Target, a DUF1799 domain-containing protein from Rhodanobacteraceae (possibly one domain of it): MPALRAYDTCETQWRVGAGGAVGLDYTACIATLTLYLPRWNKELPTADLTVPELLDDLRTIEQAMLTGMAEKAEKERQQRESEGHE

Starting binder, an antibody Fv: VH: QVQLVQSGAEVKKPGASVKVSCKASGYTSTADFDNWVRQAPGQGLEWMGWIFPALGMTNYAQKVQGRVTMTADTSTSTAYMDLRSLRSDDTAVYYCARAEVEFGYRVTIIMRVWGQGTTVTVSS VL: DIVMTQTPLSLSVTPGQPASISCKSSQSLVLSNGVTRLYWYLQKPGQPPQLLIYEVSNRASGVPDRFSGSGSGTDFTLKISRVEAEDVGIYYCMQKYFLQYTFGQGTKVEIK

The two are predicted to dock like this:
Amino acid sequence: MPALRAYDTCETQWRVGAGGAVGLDYTACIATLTLYLPRWNKELPTADLTVPELLDDLRTIEQAMLTGMAEKAEKERQQRESEGHE
Amino acid sequence: QVQLVQSGAEVKKPGASVKVSCKASGYTSTADFDNWVRQAPGQGLEWMGWIFPALGMTNYAQKVQGRVTMTADTSTSTAYMDLRSLRSDDTAVYYCARAEVEFGYRVTIIMRVWGQGTTVTVSS
Amino acid sequence: DIVMTQTPLSLSVTPGQPASISCKSSQSLVLSNGVTRLYWYLQKPGQPPQLLIYEVSNRASGVPDRFSGSGSGTDFTLKISRVEAEDVGIYYCMQKYFLQYTFGQGTKVEIK
Repeated sequence: MPALRAYDTCETQWRVGAGGAVGLDYTACIATLTLYLPRWNKELPTADLTVPELLDDLRTIEQAMLTGMAEKAEKERQQRESEGHE
Repeated sequence: QVQLVQSGAEVKKPGASVKVSCKASGYTSTADFDNWVRQAPGQGLEWMGWIFPALGMTNYAQKVQGRVTMTADTSTSTAYMDLRSLRSDDTAVYYCARAEVEFGYRVTIIMRVWGQGTTVTVSS
Repeated sequence: DIVMTQTPLSLSVTPGQPASISCKSSQSLVLSNGVTRLYWYLQKPGQPPQLLIYEVSNRASGVPDRFSGSGSGTDFTLKISRVEAEDVGIYYCMQKYFLQYTFGQGTKVEIK
């Protein structure tokens, strides 16, 4: 739950390079998480959330997302090459 | 092109359980979220929850919390929704819907690909 | 809990004429960087829903430019500049807020 709240809040902070998404903007993510953390700790009183814990969770989700994006991009590239022929 | 193909129609009695499957054909990704949305006869759409298969994380709508379990088998690209303690007001068409990364002018996650729907009828 | 209210609930349109559907949320949907997670779906007869518009005003791939979305805060509008026979169905607005999705009640659009 908390990790997914962190991701949902930071979903708007993807950095994009020439080849697609390259990672989340962690400066923006830290600022955003810091703003919401007091509210979330009131809503989830047993969680006792901290920014470092949320960032560790966020990195785990980020890596799964980047892996999935890279896999999809590679399959699309391979399909264009097999269809394109030159 | 991803297609989502769902299991066939079910007729159940109150108190029983139903498990609906949703198999993806084509490419699947660890970035995808699988949503479940239902629609009672003559009614609107009601979101039930999602699963993030890559990490096994789930999030359920309050109305079905405690009665629903969503799972995924990444080796077969199949998501499952198990609804227990069925009541007559659970009669609906159940859709799976995949939220995918959209690479428009902003990277975002959108619920774009939908299965054909599975009719579940709960009657005494 | 966020409530999404659509008006009208039903709309009968002469082909070639415009249509407009309103969606109102019970609270603001704006996120920290100004992004608003408001979506429009069309459910044609006998079909699953299909995405038309994401994040207020962005057309999904393959959606004709006669569809446009607008709005901010709590008030959102879907417009169809010239309704065609293939546009018949039920239109839903949807929002995403703190991992939860909420649909409006739907607006049925039919051809006169």

The site is mostly helical. Heavy- and light-chain residues are prefixed H: and L:, target residues have no prefix, and numbering is sequential along each chain. The heavy chain covers a largely nonpolar surface that includes Leu4, Ile61, Ala64, Met65 and Met69. Acidic Asp8 and Glu11 pair with L:Arg37 and L:Lys96, while other light-chain residues reach Thr12, Tyr36 and Arg39. Every structure and binding effect described here is computed, not measured.

## Round 1: H:Tyr27

Replacing H:Tyr27 with Lys leaves predicted affinity about level. In CDR-H1, the tyrosine lies against Lys75, whereas the lysine meets Glu76 and hydrogen-bonds to Gln79. One set of contacts seems to offset the other, and the starting sequence remains the working design.

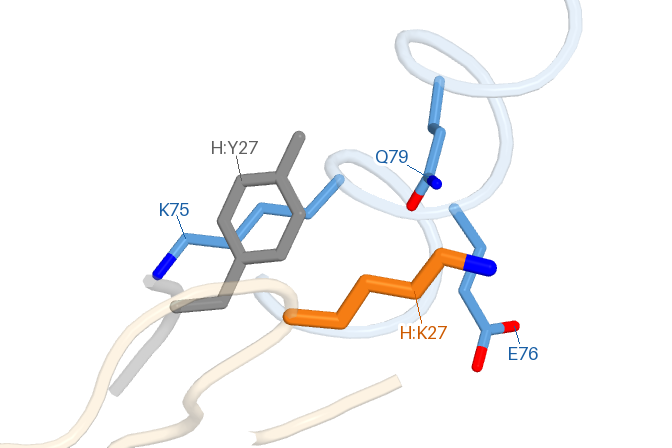
H:Tyr27 to Lys, with the old side chain in gray, the new one in orange, and target Lys75, Glu76 and Gln79 in blue. Only one of the repeated predictions is pictured each time, with dashes for its possible hydrogen bonds; the discussion ignores those that don't recur across predictions.

## Round 2: L:Leu31

The predicted effect of L:Leu31 to Phe is neutral. This CDR-L1 leucine only grazes Thr12, and the ring rests on Thr9 instead. The added contact brings no evident benefit, so leucine stays.

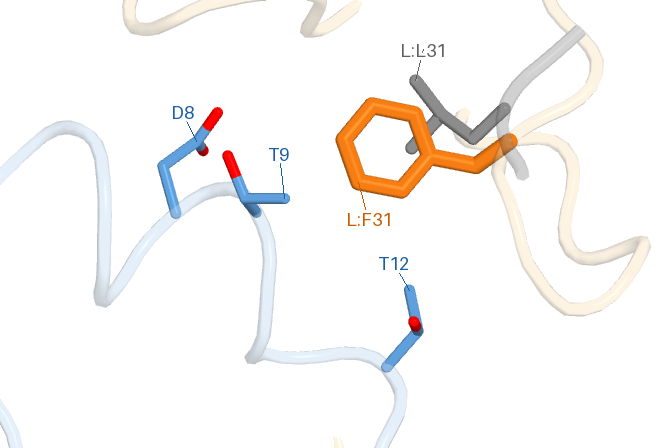
L:Leu31 to Phe beside target Asp8, Thr9 and Thr12.

## Round 3: L:Leu31 and L:Ser32

L:Leu31 to Val and L:Ser32 to Ile together give a predicted gain. The valine makes only slight contact with Tyr36. The isoleucine, replacing a serine that hardly reaches Thr32, settles against Leu35 and Tyr36, and neighbouring L:Asn33 gains hydrogen bonds to Gln13 and Thr32. Nonpolar burial or a better-seated loop could explain the result. Both replacements enter the working design.

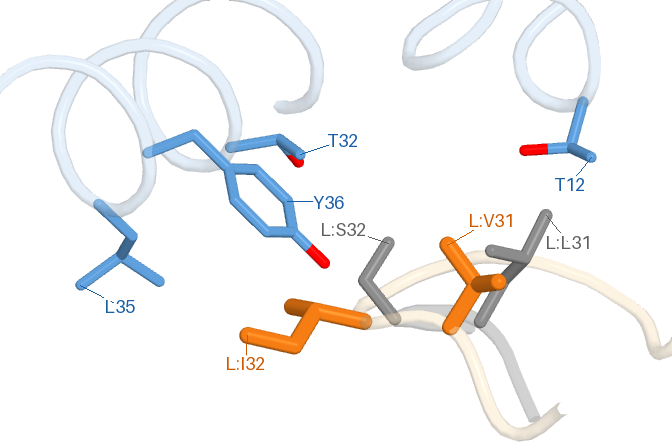
L:Leu31 to Val and L:Ser32 to Ile with target Thr12, Thr32, Leu35 and Tyr36.

## Round 4: H:Ala31 and L:Phe98

With H:Ala31 to Gly and L:Phe98 to Tyr, the modelled interface improves. In CDR-H1, glycine gives up alanine's packing against Met65 and Gly68. In CDR-L3, the ring leaves Tyr36 for Arg5, Asp8 and Trp40, while its backbone still bonds to Asp8. Tyrosine also hydrogen-bonds to Trp40, plausibly through its hydroxyl. That bond may help, but neither replacement is tested alone. Both are kept.

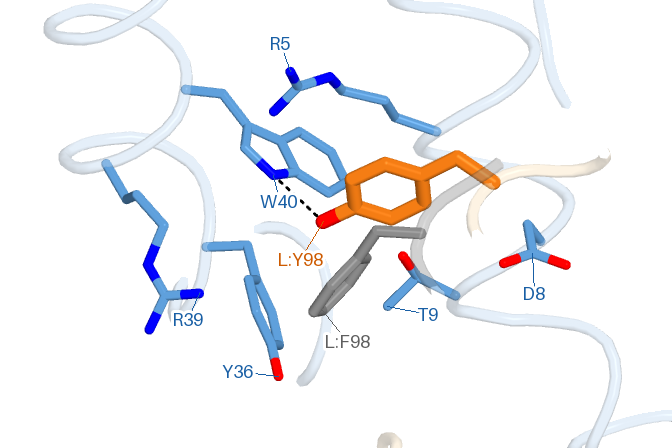
L:Phe98 to Tyr among target Arg5, Asp8, Tyr36 and Trp40.

## Round 5: H:Leu55

Predicted affinity falls with H:Leu55 to Arg. The CDR-H2 leucine spans Thr60, Ile61 and Ala64, of which arginine retains only Ala64. A long, charged side chain probably fits this mostly nonpolar patch poorly, and leucine is retained.

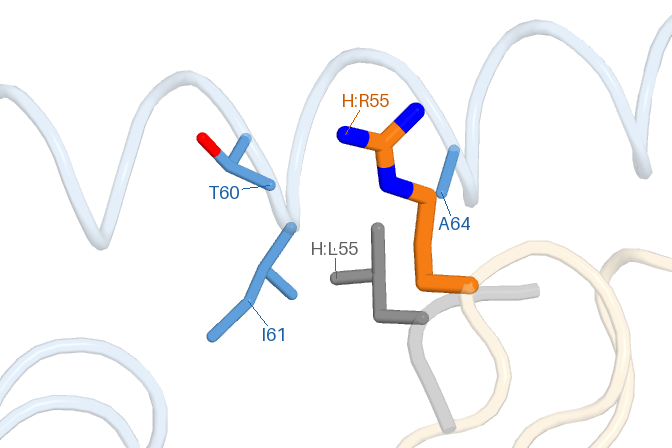
H:Leu55 to Arg near target Thr60, Ile61 and Ala64.

## Round 6: H:Phe52 and H:Val107

H:Phe52 to Tyr with H:Val107 to Arg produces a large predicted loss. The tyrosine in CDR-H2 keeps Ala64 and adds Met65. In CDR-H3, however, valine's packing against Trp14 and Met69 disappears, and arginine finds no lasting partner. H:Val101, H:Thr108 and H:Ile109 lose contacts too. A charge at a hydrophobic position may unsettle the loop, although the tyrosine could also contribute. Neither is kept.

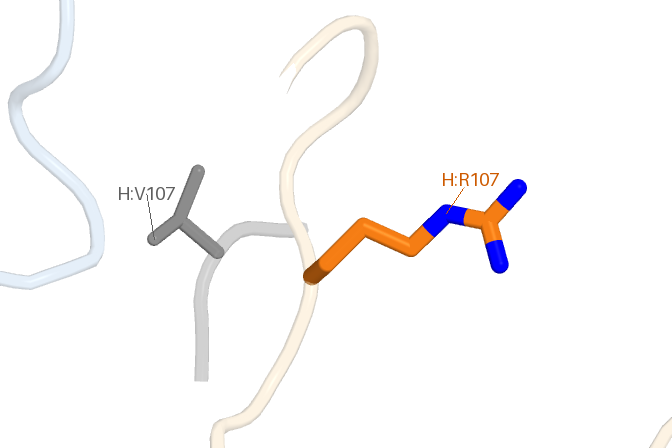
H:Val107 to Arg, with the old binder laid onto the new pose and no target residue close enough to draw.

## Round 7: H:Leu55

The design carrying H:Leu55 to Phe is predicted to bind far worse. The ring holds Thr60 and Ile61 but loses Ala64, and H:Asn59 parts from Leu4. Contacts with Met65 and Lys72 appear elsewhere, so the size of the loss is not fully explained. Hydrophobicity alone seems insufficient here, and leucine stays.

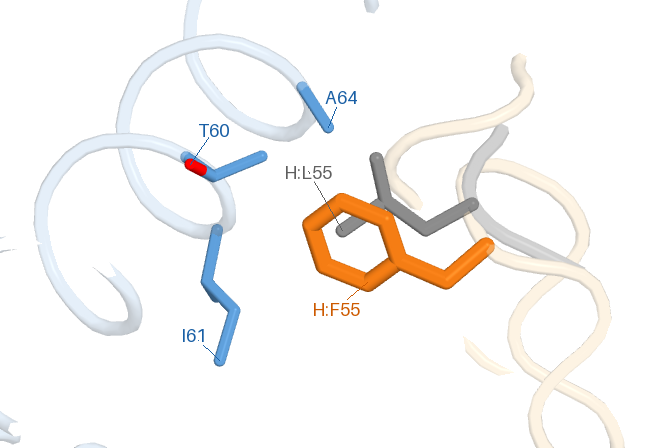
H:Leu55 to Phe near target Thr60, Ile61 and Ala64.

## Round 8: H:Thr30, H:Gly31 and L:Ile32

For H:Thr30 to Ala, H:Gly31 to Ala and L:Ile32 to Ser, the predicted effect is strongly negative. Heavy-chain position 30 has little contact either way, and H:Ala31 regains Met65 and Gly68. L:Ser32 trades packing against Thr9, Thr32 and Tyr36 for hydrogen bonds to Thr12 and the Thr9 backbone. Elsewhere, H:Asp32 loses its salt bridge to Lys72 and H:Ile109 leaves Tyr7. These indirect losses may matter, but no single replacement can be blamed. The working design is unchanged.

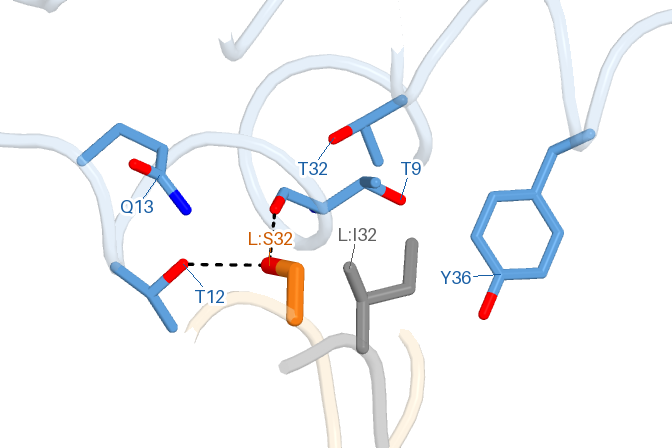
L:Ile32 to Ser with target Thr9, Thr12, Thr32 and Tyr36.

## Round 9: H:Arg106

H:Arg106 to Lys brings a predicted gain. The CDR-H3 arginine merely brushes Thr12, and lysine has no stable contact with the target. Other contacts shift both ways: H:Glu102 gains Met69, for example, while H:Ile109 loses Met65. They offer no clear explanation, so the effect may be indirect. Lysine is carried forward.

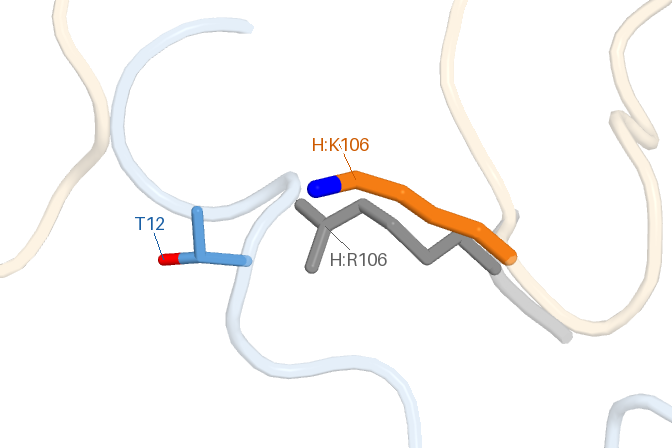
H:Arg106 to Lys near target Thr12.

## Round 10: H:Thr108 and L:Gly34

H:Thr108 to Trp and L:Gly34 to Ser leave predicted binding essentially unchanged. Threonine hydrogen-bonds to Glu11, which tryptophan scarcely touches, and the backbone bond from H:Ile109 to Glu11 also goes. Light-chain position 34 remains at the fringe of Thr12. New packing of H:Phe103 against Ala21 and Met69 may compensate. Neither replacement is adopted.

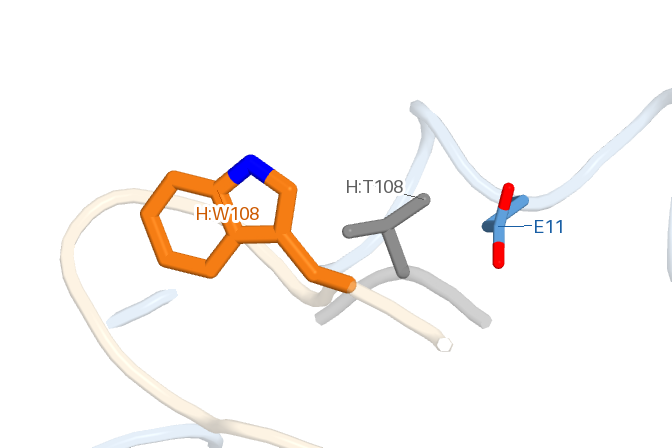
H:Thr108 to Trp beside target Glu11.

## Round 11: H:Thr30 and H:Phe52

With H:Thr30 to Trp and H:Phe52 to Tyr, the modelled interface deteriorates sharply. Beforehand, threonine hydrogen-bonds to Glu71 and phenylalanine rests on Ala64. The variant cannot be placed reliably on the target, so its contacts are unknown. H:Tyr52 also features in the loss of round 6, which casts suspicion on it without isolating it. The pair is dropped.

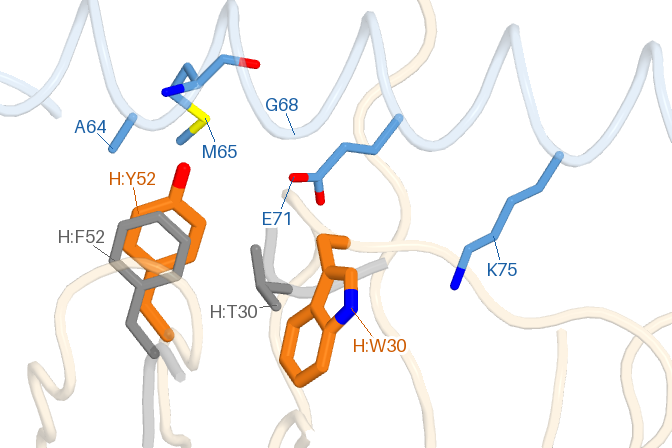
H:Thr30 to Trp and H:Phe52 to Tyr with target Ala64, Met65, Gly68 and Glu71.

## Round 12: L:Leu99

L:Leu99 to Ile makes predicted affinity fall steeply. This CDR-L3 leucine sits against target Leu4, while the variant yields no trustworthy pose. Branching closer to the backbone may disturb the fit, though no contacts are available to confirm this. Leucine remains.

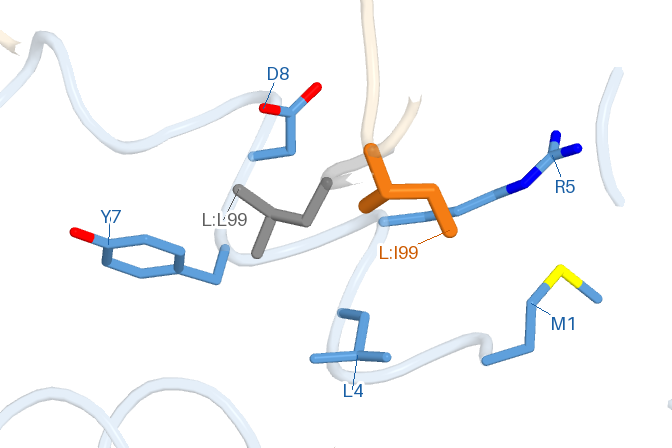
L:Leu99 to Ile with target Leu4, Arg5, Tyr7 and Asp8.

## Round 13: L:Lys96

With L:Lys96 to Arg, the design is predicted to bind better. In the working design, this CDR-L3 lysine forms a salt bridge only with Glu11, whereas arginine pairs with both Asp8 and Glu11. Its broad guanidinium group probably suits carboxylates a helical turn apart. Although H:Thr108 loses its bond to Glu11, arginine is kept.

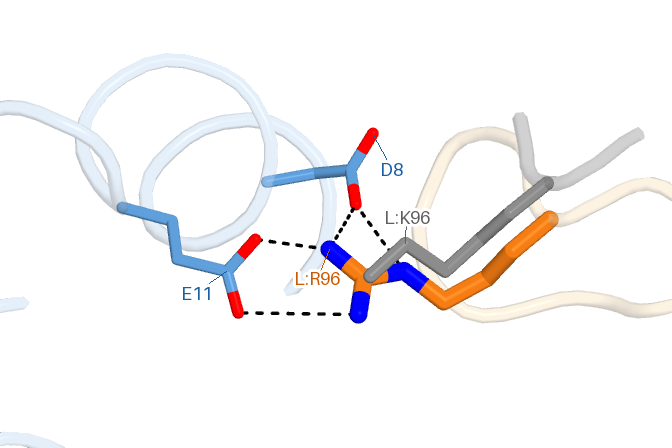
L:Lys96 to Arg with target Asp8 and Glu11.

## Round 14: H:Tyr27, H:Thr30 and L:Ile32

With H:Tyr27 to Ile, H:Thr30 to Ala and L:Ile32 to Ser, predicted affinity rises. H:Ile27 lies along Lys72, Lys75 and Glu76, where tyrosine meets only Lys75. H:Ala30 surrenders the hydrogen bonds to Glu71, and L:Ser32 exchanges Tyr36 for bonds to Thr9 and Thr12. H:Glu100 gains a salt bridge to Lys72.

The alanine and serine also appear in the loss of round 8. The contrast suggests that adding H:Ile27 or retaining H:Gly31 matters, although the working design has changed in between. All three replacements are adopted.

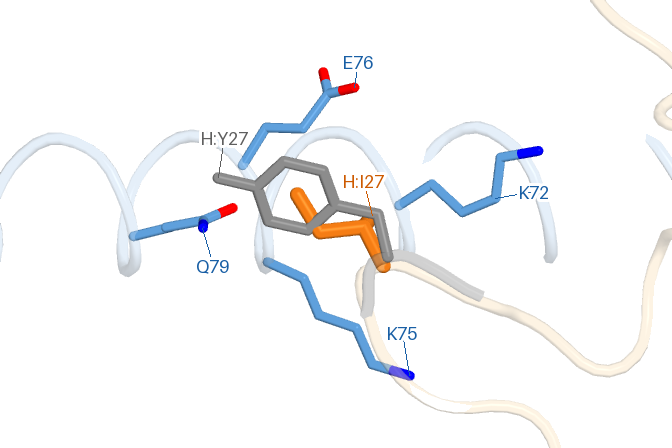
H:Tyr27 to Ile with target Lys72, Lys75, Glu76 and Gln79.

## Round 15: H:Leu55

H:Leu55 to Asp gives a large predicted loss. Leucine's packing across Thr60, Ile61 and Ala64 dwindles to a glancing contact with Thr60, and H:Val101 and H:Glu102 leave Met69. A carboxylate is costly to bury. Taken with arginine and phenylalanine, this suggests that the patch needs both leucine's shape and its nonpolar character. Leucine stays.

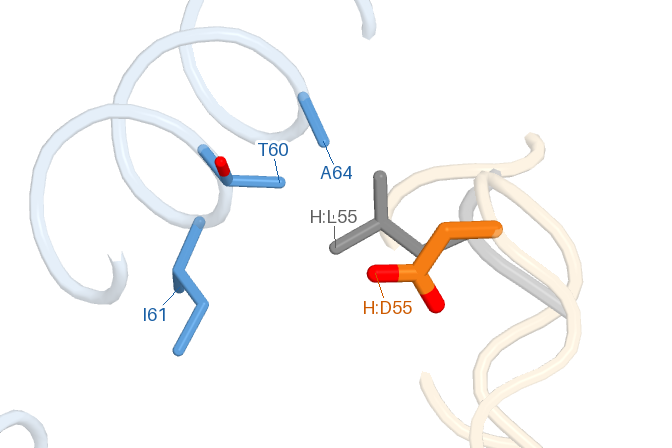
H:Leu55 to Asp near target Thr60, Ile61 and Ala64.

## The resulting design

The best design, from round 14, has a confidently modelled interface and is predicted to bind far better than the start: VH: QVQLVQSGAEVKKPGASVKVSCKASGITSAGDFDNWVRQAPGQGLEWMGWIFPALGMTNYAQKVQGRVTMTADTSTSTAYMDLRSLRSDDTAVYYCARAEVEFGYKVTIIMRVWGQGTTVTVSS VL: DIVMTQTPLSLSVTPGQPASISCKSSQSLVVSNGVTRLYWYLQKPGQPPQLLIYEVSNRASGVPDRFSGSGSGTDFTLKISRVEAEDVGIYYCMQRYYLQYTFGQGTKVEIK

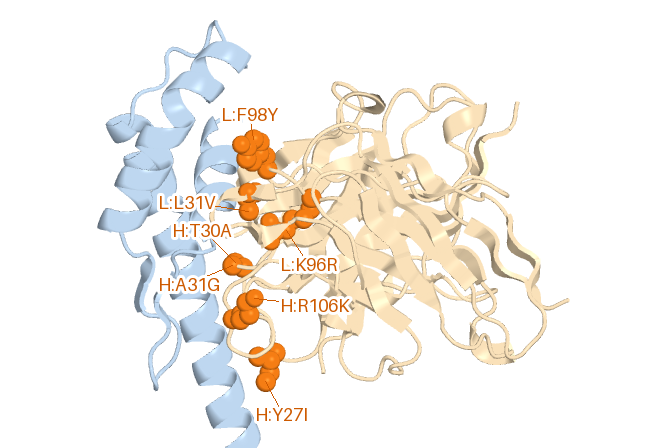
The final complex, with the target in pale blue, the binder in pale orange, and side chains that differ from the start as orange spheres.

## What the target wants

The predictions favor positive charge facing Asp8 and Glu11, supplied by L:Arg37 and L:Arg96, with arginine preferred to lysine at the latter. Target Lys72 takes acidic partners, H:Asp32 and H:Glu100, although these are not varied.

On the nonpolar surface, the predictions favor closely fitted hydrophobic side chains: H:Leu55 across Thr60, Ile61 and Ala64, and L:Leu99, which borders Leu4 in earlier models. Support for H:Phe52 on Ala64 and H:Val107 on Trp14 and Met69 comes from combined replacements, as does support for L:Tyr98 at Trp40, H:Ile27 along Lys72 to Glu76, and the small H:Gly31. H:Lys106 is favored without an evident contact.

The models argue against putting charge on the nonpolar patches, and against assuming that another hydrophobic residue can stand in for H:Leu55 or L:Leu99. At these positions, shape appears to matter as well as polarity.